Q: What is the target, and what is the starting design?

A: The target is the acetyltransferase YqkA from the Terrabacteria group, possibly a single domain of it: MIKRIDFQDIHLTKKLFELQRASYHVEAELIGFFDLPPLKESFEEFQRCDETFLGYFYEDELTGALSFTTDGEELTICRMVVHPNHFRKGIAQMLLYDLEENNPESTILKVSTGKDNFPAKPYI

The binder is a nanobody, numbered sequentially along its chain, and it starts as: QVQLQESGGGLVQAGGSLRLSCAASGSISSNNVFGWYRQAPGKEREFVAGITSGGITLYADSVKGRFTISRDNDTVYLQMNSLKPEDTAVYYCAAAEDIGDLLLGLGDYWGQGTQVTVSS

In silico complex, binder last:
């Protein structure tokens, strides 16, 4: 099940914060570099994020999330995180498809290329 | 078994253009998705562009409007226009079963890379 995450739900927001840290921590270990902005972000800073989050829920557990912003016809994907125990299950692709289906007026898709959005290295 | 071979890299002056190619060989599925990553010296490897089997394209914000990914059967292209010195990097072709895996850096197959150098 995919649904928008309401940041007023503190328990769910904390689970999202923990998911994000787990996902980025794997990237940090793979590249040997822990100075990634999402790993330095406090929970308080995360709560003030102005991005819209979609969560993927499996058996009521938050296992993946995507964040985005919109500007006119332009949609920018800012973050994509999947819990390491759920990699390669198509979660990220399902989040992308849901995003596209629910934003049909956004004809231009961009991906933010900051270190804080996507893993930088491939698995070998 | 799938092998990816990049070509088309080289030295170019700022404002110039290059076209990278990625030839896929072996048991690649028509449903595979493809992407380009790049890694500059001393920096993390970063996503550049991706294309699904259905032709949906995604671009890194830093290259949108300058780079175009395209696909012709088992060959993937990256047309790079208005090149800047900041585009200097080794460019890698990657393949995966879905675009989400590519965006997470979880490609199933990777090429050895081709060097692009943009002089000022």
């Amino acid at each position: 099940m995919i649904k928008r995450i309401d940041f007023q739900d503190i328990h769910l927001t904390k689970k999202l914060f923990e998911l994000q840290r787990a996902s980025y921590h794997v990237e940090a270990e793979l590249i040997g570099f822990f100075d990634l902005p999402p790993l330095k972000e406090s929970f308080e800073e995360f709560q003030r994020c102005d991005e819209t989050f979609l969560g993927y829920f499996y058996e009521d557990e938050l296992t993946g999330a995507l964040s985005f912003t919109t500007d006119g016809e332009e949609l920018t994907i800012c973050r994509m995180v999947v819990h390491p125990n759920h990699f390669r299950k198509g979660i990220a692709q399902m989040l992308l498809y849901d995003l596209e289906e629910n934003n049909p007026e956004s004809t231009i898709l961009k991906v933010s290329t900051g270190k804080d959005n996507f893993p930088a290295k491939p698995y070998i | 078994q799938v092998q990816l071979q990049e070509s088309g890299g080289g030295l170019v002056q700022a404002g110039g253009s290059l076209r990278l190619s990625c030839a896929a060989s072996g048991s690649i599925s028509s449903n595979n998705v493809f992407g380009w990553y790049r890694q500059a010296p001393g920096k993390e490897r970063e996503f550049v562009a991706g294309i699904t089997s259905g032709g949906i394209t995604l671009y890194a914000d830093s290259v949108k409007g300058r780079f175009t990914i395209s696909r012709d059967n088992d060959t993937v292209y990256l047309q790079m226009n208005s090149l800047k010195p900041e585009d200097t990097a080794v460019y890698y072709c990657a393949a995966a079963e879905d675009i989400g895996d590519l965006l997470l850096g979880l490609g199933d197959y990777w090429g050895q890379g081709t060097q692009v150098t943009v002089s000022s």

Every structure and outcome here is a computer prediction, and none has been measured.

Q: How does it sit on the target?

A: It has no reliable pose. It serves as the initial template, meaning the best design so far, on which each trial is built and against which it is judged.

Q: The first trial puts proline in place of Gly107, in the binder's CDR3 loop. What happens?

A: It ranks about level with the template, which stays. Proline generally stiffens a loop, but here it only grazes the target's Arg88.

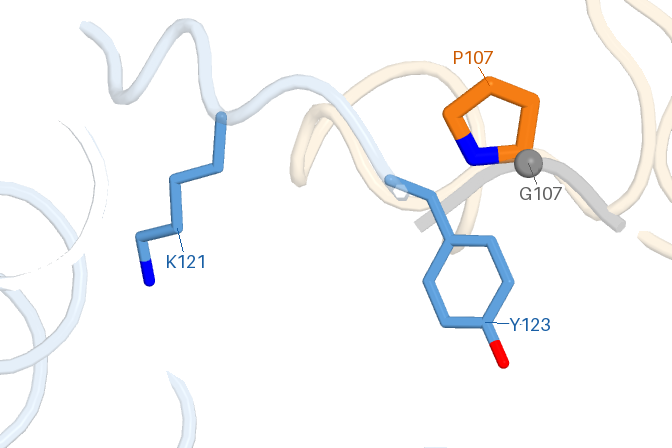
Proline in place of Gly107 with target Lys121 and Tyr123; close-ups show old side chains gray, new ones orange and target residues blue. Throughout, dashed lines are the polar contacts of just the one model drawn; the text goes by what most predictions agree on, which may be fewer bonds.

Q: What about leucine in place of Asp98, also in CDR3?

A: That ranks lower. A negative charge gives way to a hydrophobic side chain, but neither design docks reliably, so contacts cannot explain the drop.

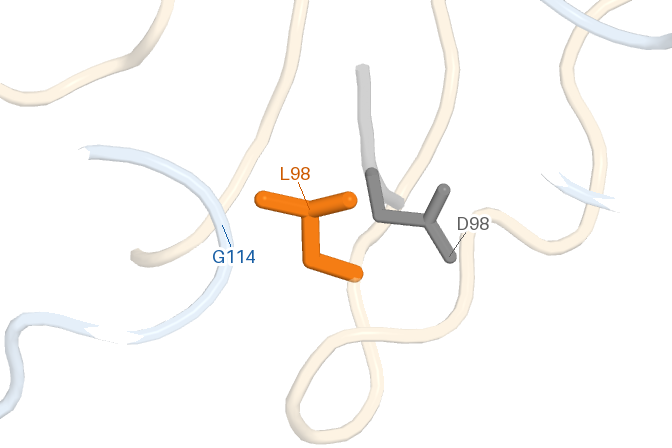
Leucine in place of Asp98 with target Gly114, the old binder laid onto the new pose.

Q: And arginine in place of Gly54 in CDR2, with histidine in place of Leu104 in CDR3?

A: The pair ranks higher and becomes the template. A defined pose appears, in which Arg54 lies against the target's Tyr97 and forms a salt bridge with its Glu101, while His104 hydrogen-bonds to the backbone of target Met80. Neither old side chain could make such polar links, so either mutation may help to anchor the binder.

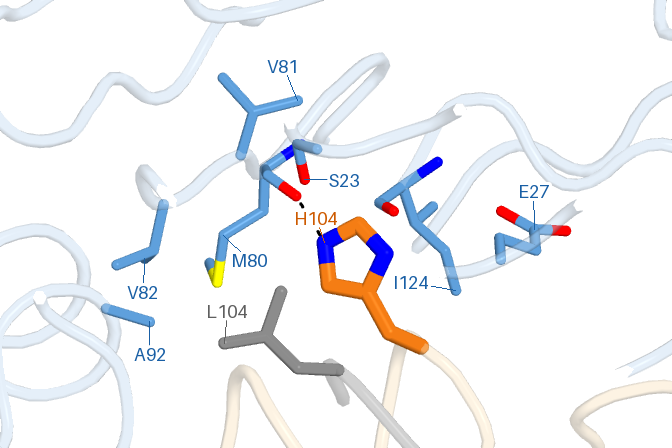
Histidine in place of Leu104, with target residues including Glu27, Met80 and Ala92.

Q: How does asparagine in place of Asp98 fare, with phenylalanine in place of Leu103 in CDR3?

A: It ranks far lower. In the template, Asp98 rests on the target's Gly90, and Leu103 on its hydrophobic Met80 and Val111. With the charge removed and a bulkier ring added, the pose becomes uncertain, and either change could be responsible.

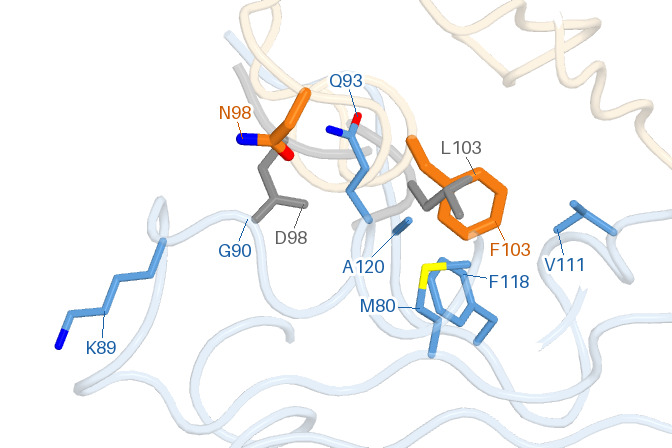
Asparagine in place of Asp98 and phenylalanine in place of Leu103, with target residues including Met80, Gly90 and Val111.

Q: What does leucine in place of Thr57 do in CDR2?

A: The ranking hardly moves, and the template stays. Both side chains merely brush the target's Leu109, so the added hydrophobic surface seems to go unused.

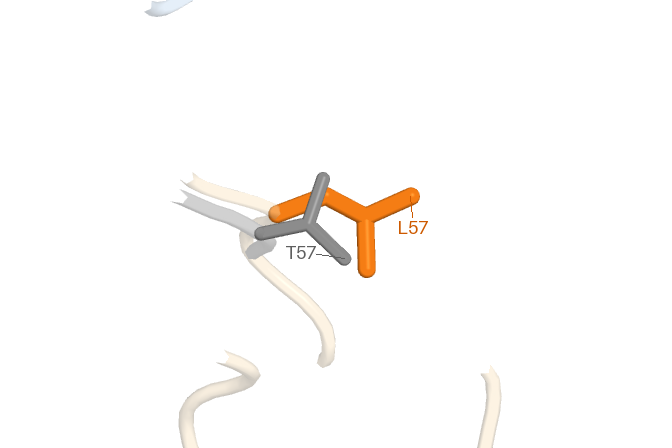
Leucine in place of Thr57, with no target residue close enough to be drawn.

Q: Next comes tryptophan in place of both Leu58 and Tyr59, in CDR2.

A: This design ranks lower. The template's Leu58 nestles among the target's Leu96, Leu109 and Val111, and the backbone of Tyr59 hydrogen-bonds to that of Val111. The variant has no dependable pose, perhaps because such large rings crowd the approach to the target's strand.

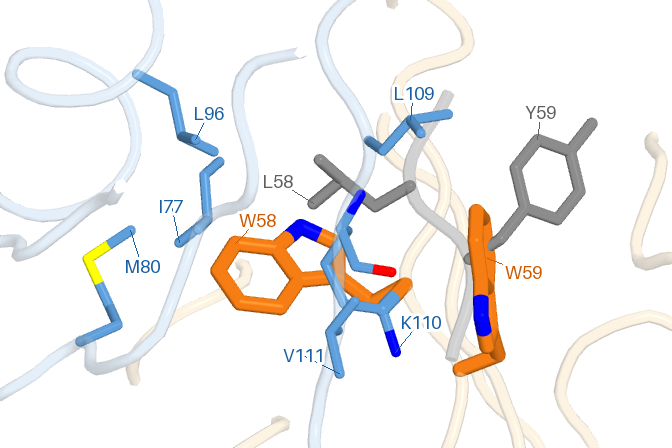
Tryptophan in place of Leu58 and Tyr59, with target residues including Leu96, Leu109 and Val111.

Q: What of isoleucine in place of Asp98, with serine in place of Leu103?

A: Together they rank far lower, and the pose that held Asp98 against target Gly90 is lost. Isoleucine drops the charge, while small, polar serine is probably a poor cover for the target's Met80 and Val111. The effects cannot be separated.

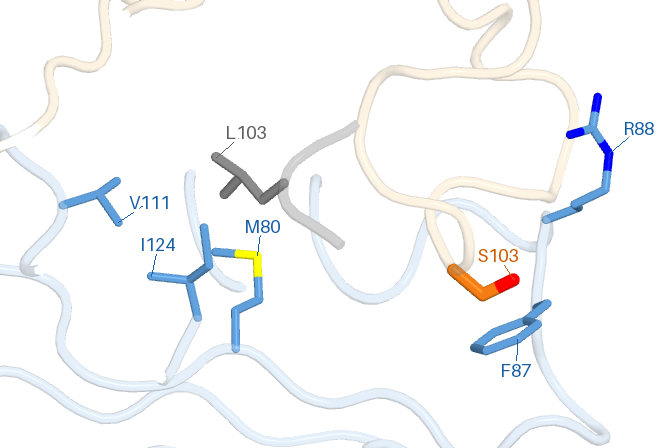
Serine in place of Leu103 with target residues including Met80 and Val111, the variant laid onto the earlier design's pose.

Q: And asparagine in place of Asp98 on its own?

A: It ranks far lower, so this mutation is damaging even with Leu103 intact. Asparagine has nearly the shape of aspartate, yet the docking becomes unreliable, which suggests that the charge matters. The template's contact with target Gly90 does not show why, though attraction to the nearby Arg88 and Lys89 is plausible.

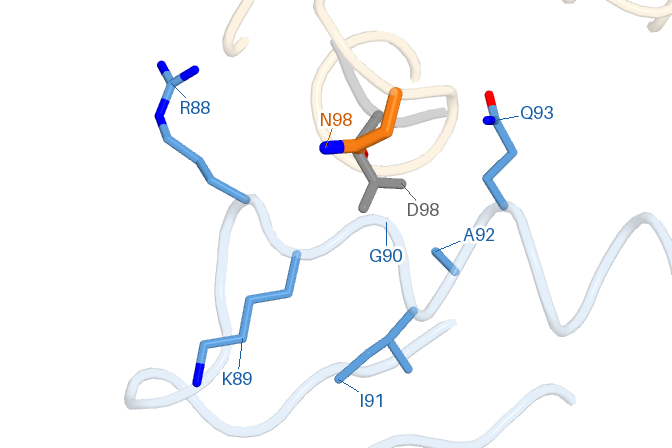
Asparagine in place of Asp98, with target residues including Arg88, Lys89 and Gly90.

Q: How about valine in place of Thr52 in CDR2, with serine in place of Asp98?

A: The result ranks far lower. Thr52 only skims the target's Leu96 and Tyr97, whereas Asp98 sits against its Gly90, and the variant finds no settled position. Losing the charge could account for this, but valine's part is unknown.

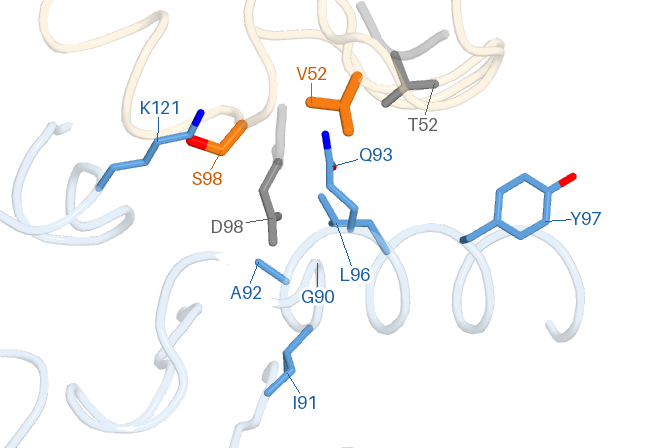
Serine in place of Asp98 and valine in place of Thr52, with target residues including Gly90, Leu96 and Tyr97.

Q: What follows from valine in place of Asp98 and arginine in place of Leu103?

A: A design that ranks far lower, with no trustworthy pose. The acid beside target Gly90 is gone, and a positive charge replaces the leucine covering target Met80 and Val111. Either could be costly.

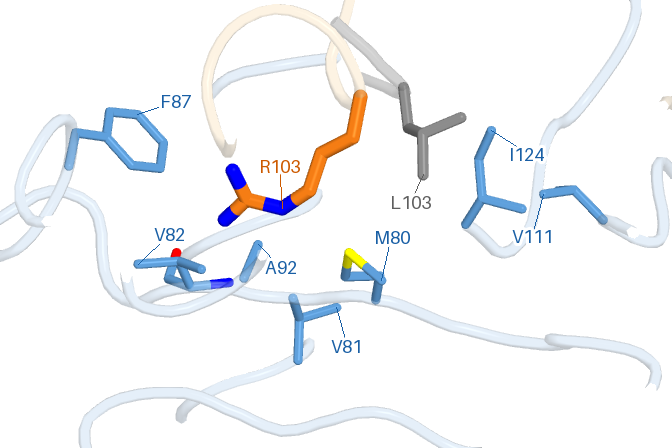
Arginine in place of Leu103 with target residues including Met80 and Val111, the variant laid onto the earlier design's pose.

Q: What about histidine in place of Leu58, with methionine in place of Leu103?

A: This pair ranks far lower, and its placement is uncertain. Both leucines touch the target's Val111, within a hydrophobic surface that includes its Met80, Leu96 and Leu109. Polar histidine looks the harsher substitution there, but flexible methionine may contribute too.

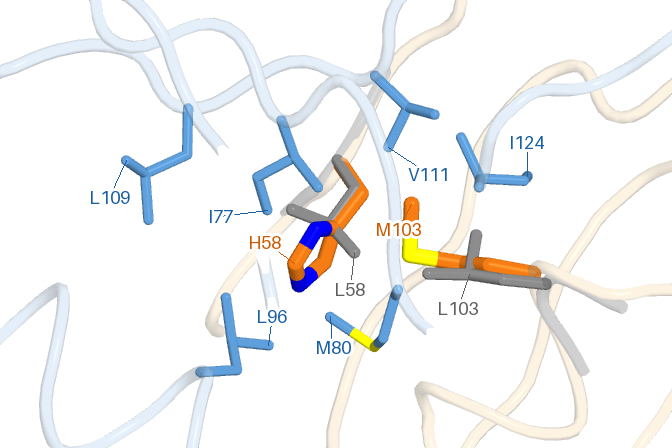
Histidine in place of Leu58 and methionine in place of Leu103 with target residues including Met80, Leu96 and Val111, the variant laid onto the earlier design's pose.

Q: And threonine in place of Leu58 alone?

A: It ranks far lower, with no clear pose. Shorter and more polar, threonine probably cannot fill the space among the target's Leu96, Leu109 and Val111. Together with the tryptophan and histidine variants, this suggests a site suited to a medium-sized hydrophobic side chain.

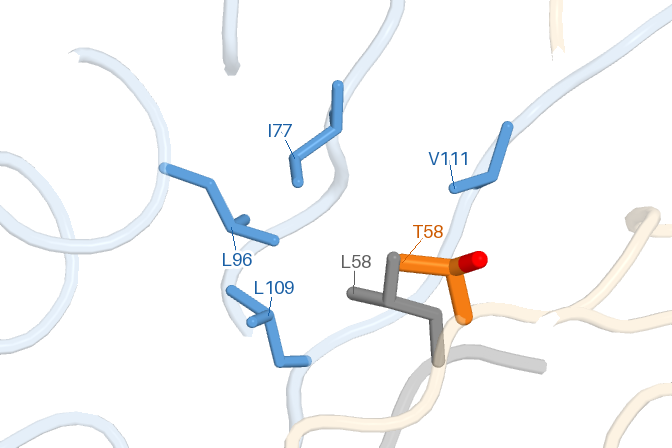
Threonine in place of Leu58, with target Ile77, Leu96, Leu109 and Val111.

Q: What happens with leucine in place of Thr57 and glutamate in place of Tyr59?

A: The combination ranks higher and is carried forward. Glu59 keeps the backbone bond to target Val111, adds one to Leu109, leans on Ile108 and forms a salt bridge with Lys110. Leu57 goes from a glancing contact to packing on target Ile108 and bonding backbone to backbone with Thr107 and Leu109. CDR2 thus pairs with the target's strand much as in a beta sheet.

Elsewhere, the binder's His104 gains a hydrogen bond to target Glu27, and its Lys64 leaves target Lys110. Since Leu57 alone makes no difference, Glu59 probably drives the gain, by itself or in cooperation with it.

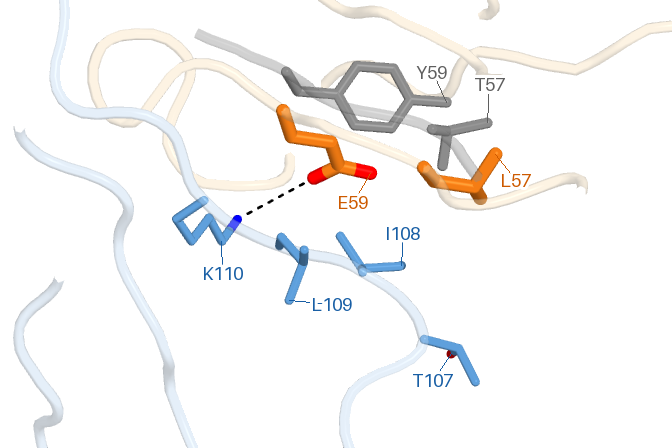
Glutamate in place of Tyr59 and leucine in place of Thr57, with target Thr107, Ile108, Leu109 and Lys110.

Q: How does serine in place of Ile56 in CDR2 do, with glycine in place of Asp108 in CDR3?

A: It ranks higher and takes over as template. Ile56 packs on the target's Tyr97, Glu100 and Leu109, whereas Ser56 hydrogen-bonds to Glu100, a natural partner for a hydroxyl. Gly108 gives up the aspartate's salt bridge to target Arg88 and makes no steady contact.

Meanwhile the binder's Thr52 and Asp61 gain hydrogen bonds to target Tyr97 and Thr113 respectively, and its Leu106 settles on target Glu27. These gains may outweigh the losses, but neither mutation can be credited alone.

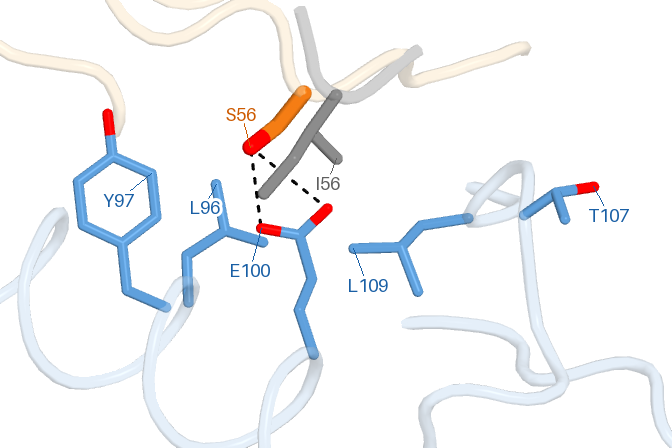
Serine in place of Ile56, with target residues including Tyr97, Glu100 and Leu109.

Q: And valine in place of Leu103, with phenylalanine in place of Gly105, both in CDR3?

A: They rank far lower. The shorter valine loses leucine's hold on target Val111, and Phe105 only brushes target Glu27 and Leu30, where glycine has no lasting contact. The binder's His104 and Leu106 both stop packing on Glu27. Its Arg45, Leu106 and Trp110 find target Pro122, Phe87 and Ile124 respectively, but these apparently do not compensate for a disturbed CDR3.

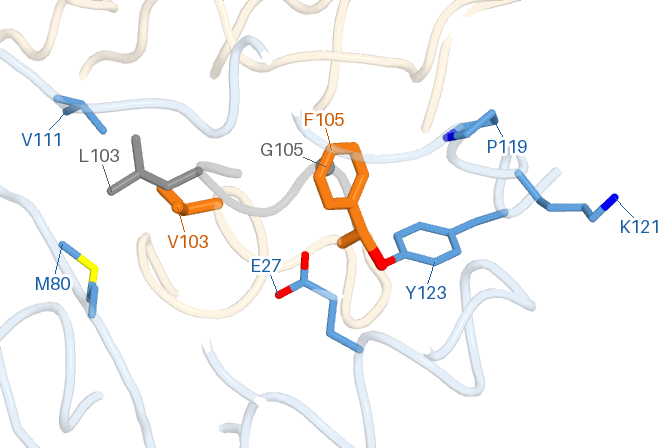
Phenylalanine in place of Gly105 and valine in place of Leu103, with target residues including Glu27, Met80 and Val111.

Q: What does alanine in place of Gly100 do in CDR3?

A: This mutation ranks higher and joins the template. Glycine scarcely reaches the target's Met80 and Ala92, while alanine packs against Met80, as the binder's neighbouring Ile99 now does too. The added methyl probably fills a small hydrophobic gap and may steady the loop.

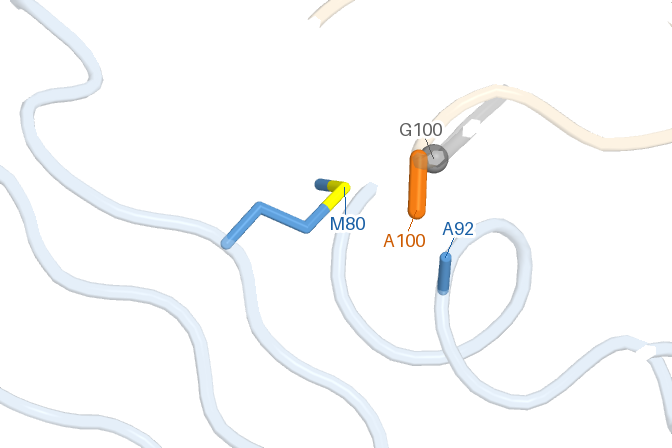
Alanine in place of Gly100, with target Met80 and Ala92.

Q: What about methionine in place of Glu59, with phenylalanine in place of His104?

A: That design ranks far lower. Met59 keeps the backbone bonds to target Leu109 and Val111 but loses the Lys110 salt bridge and the Ile108 packing. His104 lies against target Tyr24, Glu27 and Phe118, hydrogen-bonding to Glu27 and the Met80 backbone. Phenylalanine cannot make those bonds and rests on Phe118, Lys121 and Ile124 instead.

The pose shifts as well. The binder's Thr52 and Arg54 engage target Glu100, while its Phe47, Arg54 and Leu58 leave target Thr113, Tyr97 and Leu96 respectively. The lost polar links probably help hold the binder in register, though their shares are unknown.

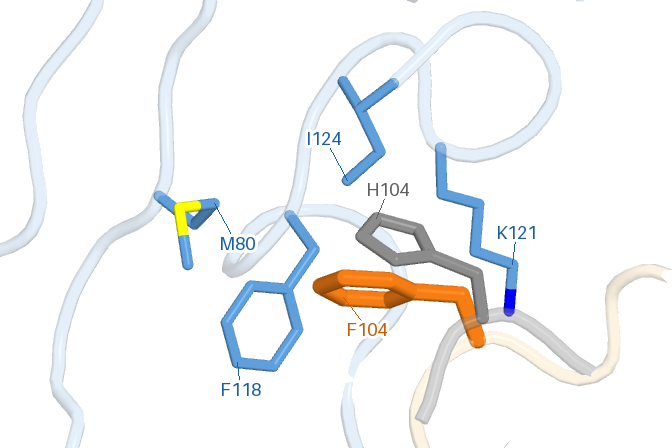
Phenylalanine in place of His104 with target Met80, Phe118, Lys121 and Ile124, the old binder laid onto the new pose.

Q: And glutamine in place of Leu57, with glutamate in place of Asp98?

A: It ranks about the same, so the template stays. Gln57 loses the packing on target Ile108 and the backbone bond to Leu109, which it now only grazes, although the binder's Leu58 gains packing there. Asp98 lightly touches target Arg88, Gly90, Ala92 and Gln93, whereas the longer Glu98 packs on Arg88 and hydrogen-bonds to the backbones of Arg88 and Lys89. Gains and losses may cancel, and the result fits a preference for an acid at position 98.

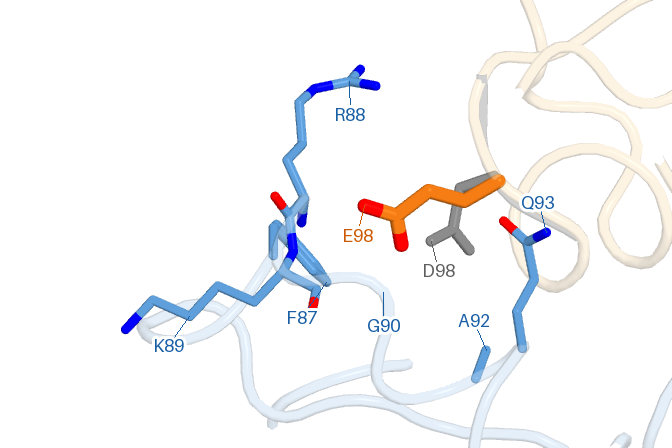
Glutamate in place of Asp98, with target residues including Arg88, Lys89 and Gly90.

Q: Which design is best overall?

A: The one carrying Arg54, Ser56, Leu57, Glu59, Ala100, His104 and Gly108. It ranks far higher than the start, and its interface is predicted with confidence: QVQLQESGGGLVQAGGSLRLSCAASGSISSNNVFGWYRQAPGKEREFVAGITSRGSLLEADSVKGRFTISRDNDTVYLQMNSLKPEDTAVYYCAAAEDIADLLHGLGGYWGQGTQVTVSS

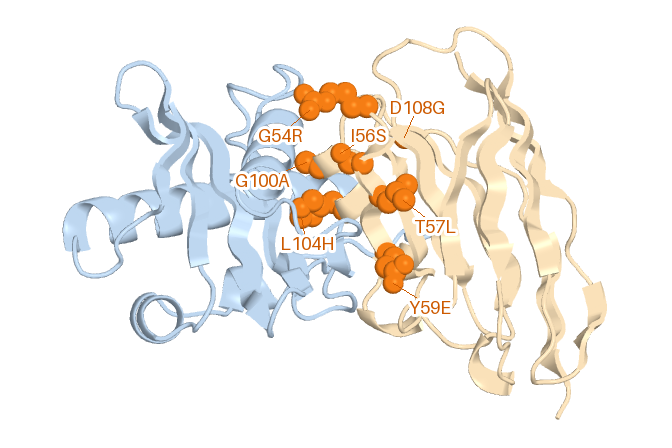
The whole final complex, target pale blue and binder pale orange, with side chains that differ from the start as orange spheres.

Q: What does this target want from a binder?

A: The predictions favor a CDR2 whose backbone, at positions 57 and 59, pairs with the target's strand around Leu109 and Val111, with framework Asp61 extending the pairing. They favor leucine at binder position 58 against target Leu96 and Val111, and glutamate at 59 facing Lys110. Binder Ser56 and Arg54 meet the helix at Glu100 and Tyr97, though neither is tested alone.

In CDR3, they favor compact hydrophobic side chains, Ile99, Ala100 and Leu103, over the target's Met80, and a hydrogen-bonding histidine at 104 beside its Glu27. Acids suit the region around target Arg88, where binder Glu97 and Asp101 form salt bridges and position 98 appears to need its charge.

Designs rank lower whenever position 98 loses its acid or Leu58 is replaced, and so do those that replace Leu103, although that is only seen alongside other mutations. The predictions argue against all of these changes, and against trading Glu59 and His104 together for nonpolar side chains.